The starting design is a 64-residue helical minibinder set against a SPOR domain-containing protein from Micrococcales. Every structure and binding effect described here is computed, not measured.

The target sequence, which may be one domain of the protein: MTSIWRLVLAQVRSIGSRNACLRASDLPGGPWTARGQRTYRTGAGGSTSDAITRARAARSVTSVRAYQEVGRADLFIQVVPFASPEDARAGLDELRALPRTMPRSKGLSDVGELRTVSPPAVAGAGHVEAAEQPFVLDGEHARTLTAWCVVGSTVVVAALGGRAGAVRWPQLAEILEAQAAALG

The starting binder: MSEKAKEYIEEIDFDPDDDDPEDFLDDALEEGFTKEEMQQLMEYLADKNPDDFFYIYFYFYYTL

Predicted starting complex, target first:
Amino acid sequence: MTSIWRLVLAQVRSIGSRNACLRASDLPGGPWTARGQRTYRTGAGGSTSDAITRARAARSVTSVRAYQEVGRADLFIQVVPFASPEDARAGLDELRALPRTMPRSKGLSDVGELRTVSPPAVAGAGHVEAAEQPFVLDGEHARTLTAWCVVGSTVVVAALGGRAGAVRWPQLAEILEAQAAALG
Amino acid sequence: MSEKAKEYIEEIDFDPDDDDPEDFLDDALEEGFTKEEMQQLMEYLADKNPDDFFYIYFYFYYTL
Repeated sequence: MTSIWRLVLAQVRSIGSRNACLRASDLPGGPWTARGQRTYRTGAGGSTSDAITRARAARSVTSVRAYQEVGRADLFIQVVPFASPEDARAGLDELRALPRTMPRSKGLSDVGELRTVSPPAVAGAGHVEAAEQPFVLDGEHARTLTAWCVVGSTVVVAALGGRAGAVRWPQLAEILEAQAAALG
Repeated sequence: MSEKAKEYIEEIDFDPDDDDPEDFLDDALEEGFTKEEMQQLMEYLADKNPDDFFYIYFYFYYTL
């Protein structure tokens, strides 16, 4: 029998697995320290991205931030649901095409170009794109790794930033596969 | 930095110990700043929050 308590428990669990975005405790290759989770409820404000604005108008968008002391790695995952796989594929293209300029910041120098790279294999994803950007932060070589994946009708954006030798594509691919499994 | 963005920064007086940089950027977006002004606000936050650099960067470019 479905009861009010099942609805309450579902709500409690959905906060932790809402829109199927992984929590830091669920991430592979841990431990990861949680830095935050946000859910932009349906109809919540816009974005500088038309794709995010459309998604938030119709569906909840969720992100998770996490930190790992090994390599001083920072992780960002965002789950952007669309109405269909075709809409998600178009949404990925819009998100990928957004212009990006590394912010001017104290300690940041030698900023390279955001370069498209061969994407890793991601089990459960229908289409994957990847890019990386090298730079120097506080005198140390660093880079960001970013991937955009289509999983069903959802786009997953995941980014991993940290010391250049510590943040690696197999690590991000494993995280993306876990996230894709959680959506399936 | 535009005069509008300067006034916004002074009004909010962001406190890195108490305030969430993602909330700051969400609120700024609702104020109707241009993309260039939003970039300036992101740079202000990155300087105020050196430990949160990647999160501010990721949020701005992948969420906003």

The binder lays its aromatic fourth helix across the target's strands. Its F54 and F58 cover the surface around target D74, F76 and T144, while its F53 and Y57 meet the target loop carrying M102 and P103. Helix 3 runs along that same loop, and the binder's acidic D20, E22, D23 and D26 form salt bridges with target R38.

Round 1 makes F53→I in helix 4, and the variant loses to the starting design on predicted affinity. The phenylalanine reaches both the target loop, at M102, P103, S105 and L108, and the strand residues F135 and L137. Isoleucine keeps only target S105, L108 and L137. It is still hydrophobic, but probably too short to span this site.

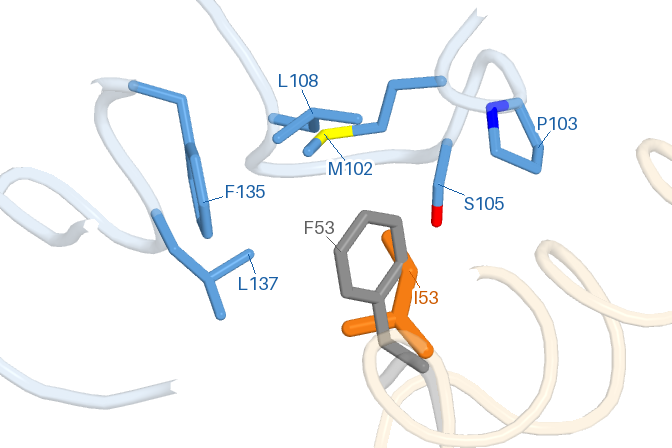
F53→I beside target M102, P103, L108, F135 and L137, with the old side chain gray, the new one orange and target residues blue. Throughout, dashed lines are the polar contacts of just the one model drawn; the discussion ignores those that don't recur across predictions.

Round 2 tries Y57→V, one turn along, and this variant should bind about as well as the starting design. Valine rests against target M102 and P103 just as tyrosine does, which suggests that a small nonpolar group suffices here in this pose. With nothing gained, Y57 stays.

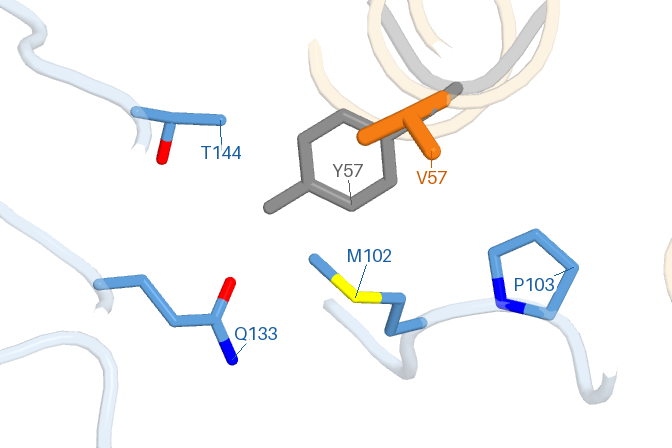
Y57→V with target M102, P103, Q133 and T144.

Round 3 combines F54→Y, Y57→F and F58→M, and the modelled interaction is greatly weakened. The variant cannot be placed reliably on the target, so there are no new contacts to read. A hydroxyl at binder position 54 might crowd target G161 and G162, and methionine might cover target F76 and A159 less well than a flat ring, but no single mutation can be blamed.

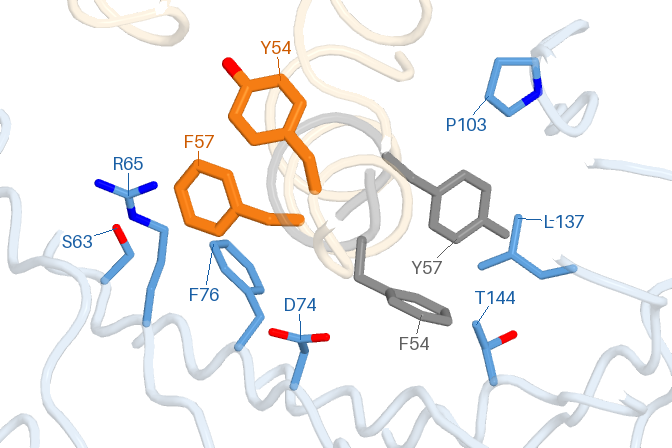
F54→Y and Y57→F, with the variant laid onto the earlier design's pose, near target D74, F76, P103, L137 and T144.

Round 4 brings E22→Q, F60→I and L64→V, and the prediction is a gain in affinity. In helix 2, Q22 gives up salt bridges to target R38 and R65, but still leans on the first and hydrogen-bonds to the second. In helix 4, I60 meets target R100, where phenylalanine had no steady partner. The terminal V64 loses a backbone hydrogen bond to target T48 and only grazes the surface around L98. The whole binder also shifts, so the credit cannot be divided from this round alone. All three mutations are carried forward.

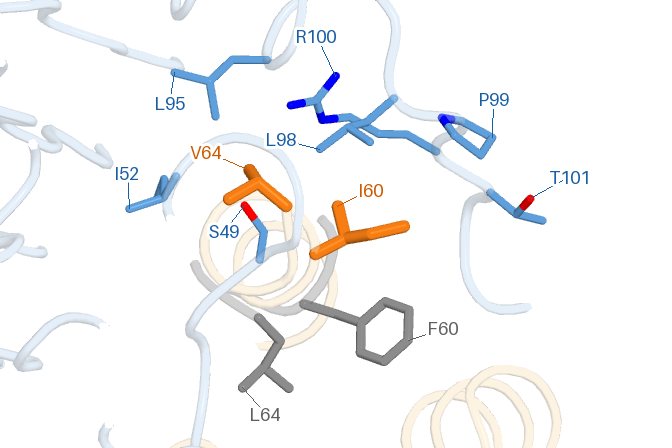
L64→V and F60→I, with the old binder laid onto the new pose, near target S49, L95, L98 and R100.

Round 5 makes E43→D in helix 3, and the variant beats the best design so far on predicted affinity. Like glutamate, aspartate lies against target P103 and R104 and hydrogen-bonds to the R104 backbone. Elsewhere, binder Y57 gains a hydrogen bond to the backbone of target R100, while binder D23 loses its salt bridge. The shorter side chain may let the helix settle better against the loop, though the contacts give no clear explanation. D43 is kept.

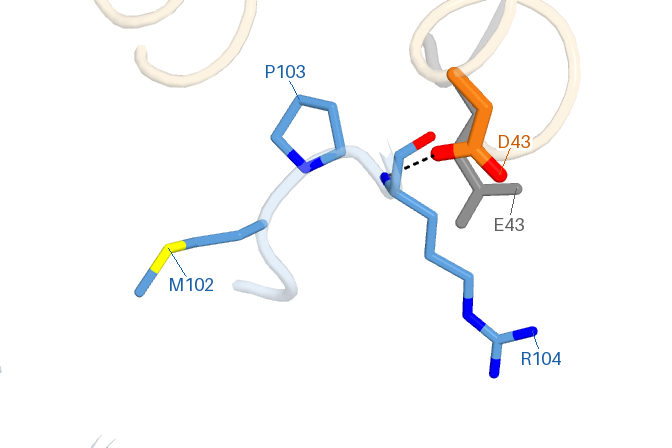
E43→D with target M102, P103 and R104.

Round 6 tries the reversal Q22→E, which should bind far less tightly than the best design so far. Glutamine touches target R38 and hydrogen-bonds to R65, whereas the glutamate variant has no dependable pose. Charge alone would favor an acid beside two arginines, and E22 did pair with both at the start. The preference for the neutral amide may therefore depend on the shifted pose and the other mutations now present.

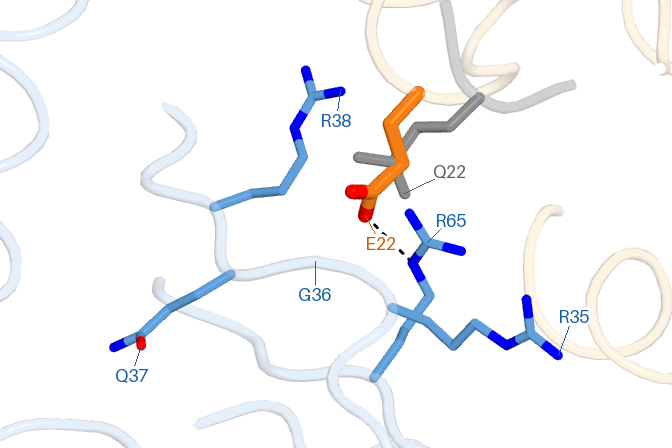
Q22→E with target R35, R38 and R65.

Round 7 combines D51→Y, Y55→R and F58→H, and the computed interaction is much weaker, with no trustworthy placement. Binder D51, in the loop before helix 4, had a salt bridge to target R72 that tyrosine cannot make. Arginine at position 55 would bring positive charge toward target R35 and R65, and histidine would put a polar ring by target F76 and A159. Any of these could contribute.

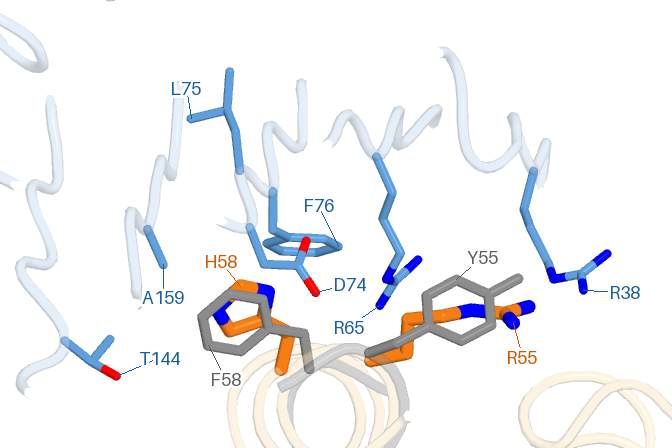
F58→H and Y55→R with target R38, R65, D74, F76, T144 and A159.

Round 8 makes Y62→F near the end of helix 4, and predicted affinity is essentially unchanged. By now this ring has moved from its starting site to lie against target R38, S63, R65 and F76. Phenylalanine keeps all of those contacts, although a backbone hydrogen bond to target Y40 goes. The ring appears to matter more than its hydroxyl, and Y62 stays.

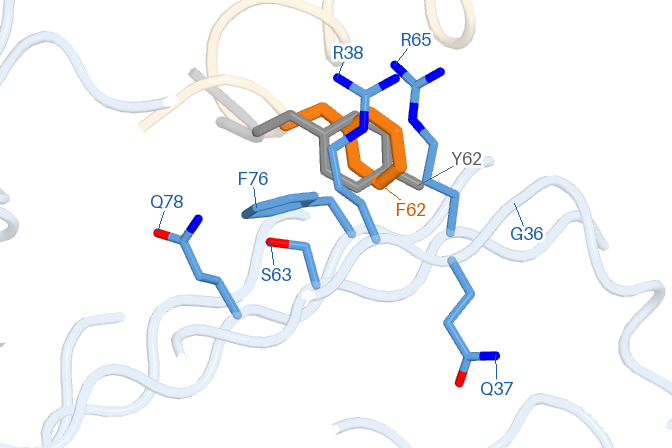
Y62→F with target R38, S63, R65 and F76.

Round 9 brings Y55→F, F58→Y and Y61→N, and the variant loses to the best design so far on predicted affinity. F55 retains target R65 but lets go of R35. Y58 finds hydrogen bonds to the backbone of target D74 and G161 while losing contact with T144 and L160. N61 leaves the patch of target F76, V157 and A159 that Y61 has come to occupy. The pose shifts as well, and the new polar contacts apparently do not repay what is lost.

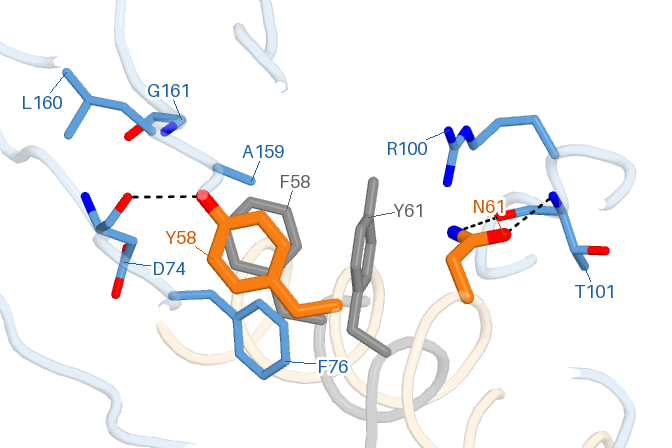
F58→Y and Y61→N with target D74, F76, R100, T101, A159 and G161.

Round 10 tries D47→E, F54→D and I56→K, a variant expected to bind much less tightly than the best design so far. No reliable pose emerges. Beforehand, binder D47 holds the backbone of target K106, and binder I56 only brushes target P103. F54→D is a natural suspect, since it removes a ring from target F135 and L137 and sets an acid beside target D74, but it is not tested alone.

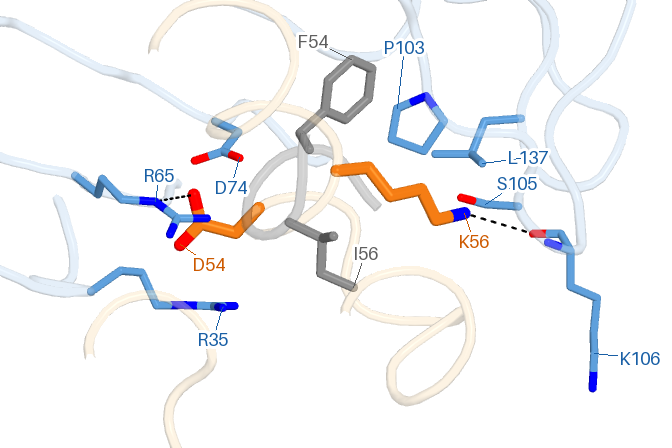
F54→D and I56→K with target D74, P103, S105, K106 and L137.

Round 11 makes Y61→N by itself, and the modelled interaction is weakened. Tyrosine fits against target F76, R100, V157 and A159 and hydrogen-bonds to T146. Of these, asparagine keeps only R100, adding a hydrogen bond to the backbone of target T101. The likely cost is the uncovered hydrophobic patch, which could also account for at least part of the loss in round 9.

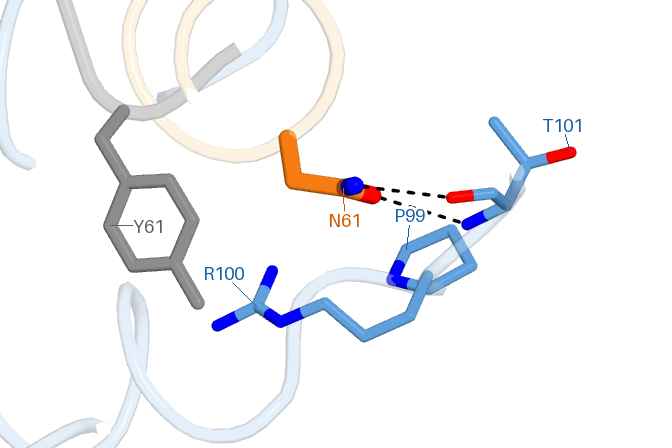
Y61→N, with the old binder laid onto the new pose, near target P99, R100 and T101.

Round 12 combines F54→Q, Y57→F and Y61→V, and the prediction is a large loss of affinity. In a shifted pose, Q54 turns from target F135 and L137 toward R35 and R65. F57 leaves the target loop for D74, T144 and G161, roughly where binder F54 used to sit, and V61 hardly reaches target F76. Removing two rings seems to reseat the helix, although the three effects cannot be separated.

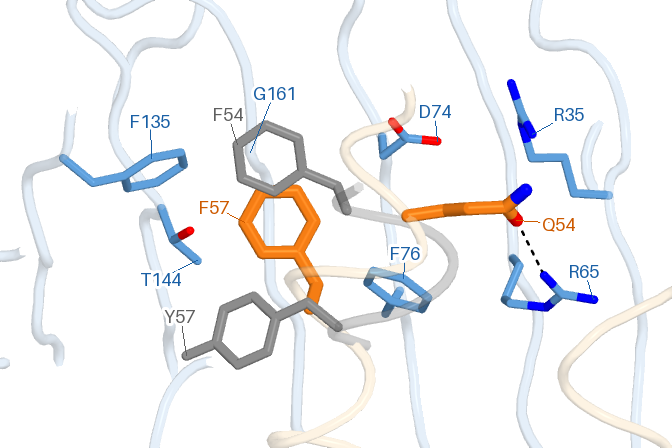
F54→Q and Y57→F with target R35, R65, D74, F135, T144 and G161.

Round 13 makes F53→S, and the variant falls far behind the best design so far on predicted affinity. Phenylalanine bridges target M102, P103 and L108 to F135 and L137, and with serine the binder finds no convincing placement. Together with round 1, this suggests that the site needs both bulk and nonpolar surface: isoleucine supplies some, serine almost none.

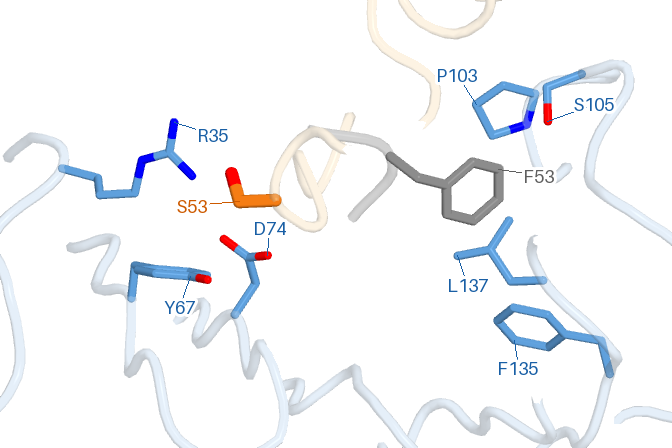
F53→S, with the variant laid onto the earlier design's pose, near target P103, S105, F135 and L137.

Round 14 tries T63→V at the end of helix 4, which should bind more tightly than the best design so far. Threonine contacts target T48 and makes a backbone hydrogen bond to it, while valine merely skims it. The contacts do not explain the gain. Swapping a hydroxyl for a methyl might suit the helix or cost less in lost hydration, but that is conjecture. V63 is carried forward.

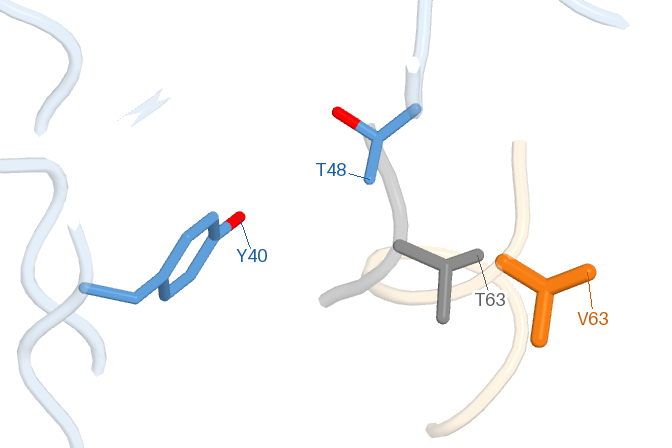
T63→V with target Y40 and T48.

Round 15 makes Y55→F alone, and the computed interaction is greatly weakened. The ring still lies against target R35 and R65, and the backbone hydrogen bond to R65 survives. What disappears is the hydrogen bond to the backbone of target R35, along with the one from binder Y57 to target R100. This hydroxyl probably helps fix the helix in place, so Y55 stays. The same substitution was neutral at position 62, a reminder that a hydroxyl's worth depends on its partner.

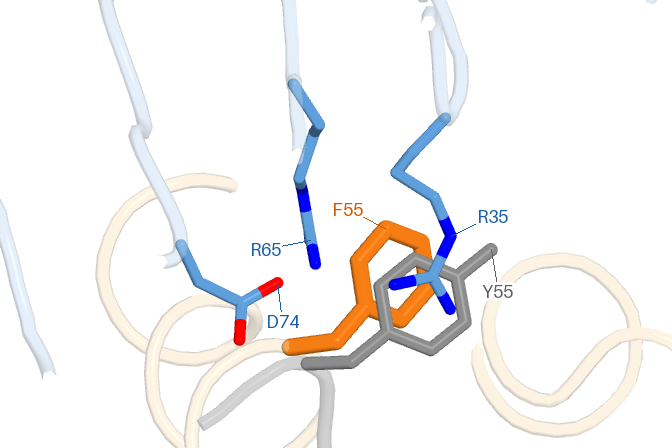
Y55→F with target R35, R65 and D74.

The best design overall is the one from round 14. It carries E22→Q, E43→D, F60→I, T63→V and L64→V, has a confidently modelled interface, and is predicted to bind far better than the starting design.

Its sequence: MSEKAKEYIEEIDFDPDDDDPQDFLDDALEEGFTKEEMQQLMDYLADKNPDDFFYIYFYIYYVV

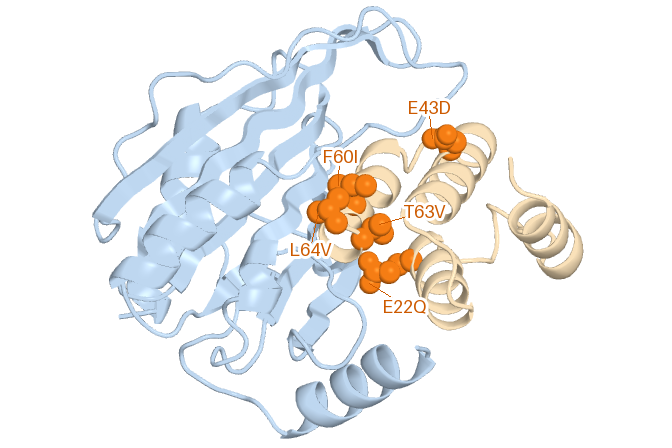
The whole final complex, with the target pale blue, the binder pale orange and the side chains that differ from the start as orange spheres.

Against this target, the predictions favor an aromatic helix lying across the strands. The clearest cases are binder F53, spanning the target's P103 loop and F135; Y55, with its hydroxyl reaching the backbone of target R35; and Y61, covering target F76, V157 and A159. Binder F54 and F58 sit centrally and look worth keeping, though they were changed only alongside other residues. There is more freedom at position 57, which accepted valine in the starting pose, and at 62, which accepted phenylalanine.

Around that core, the predictions favor neutral glutamine at binder position 22, short aspartate at 43 and valine at 63, with I60 and V64 supported only as part of a group. They argue against replacing the core rings with small or polar side chains, removing the Y55 hydroxyl, or assuming that an acid must help because the target offers arginines nearby.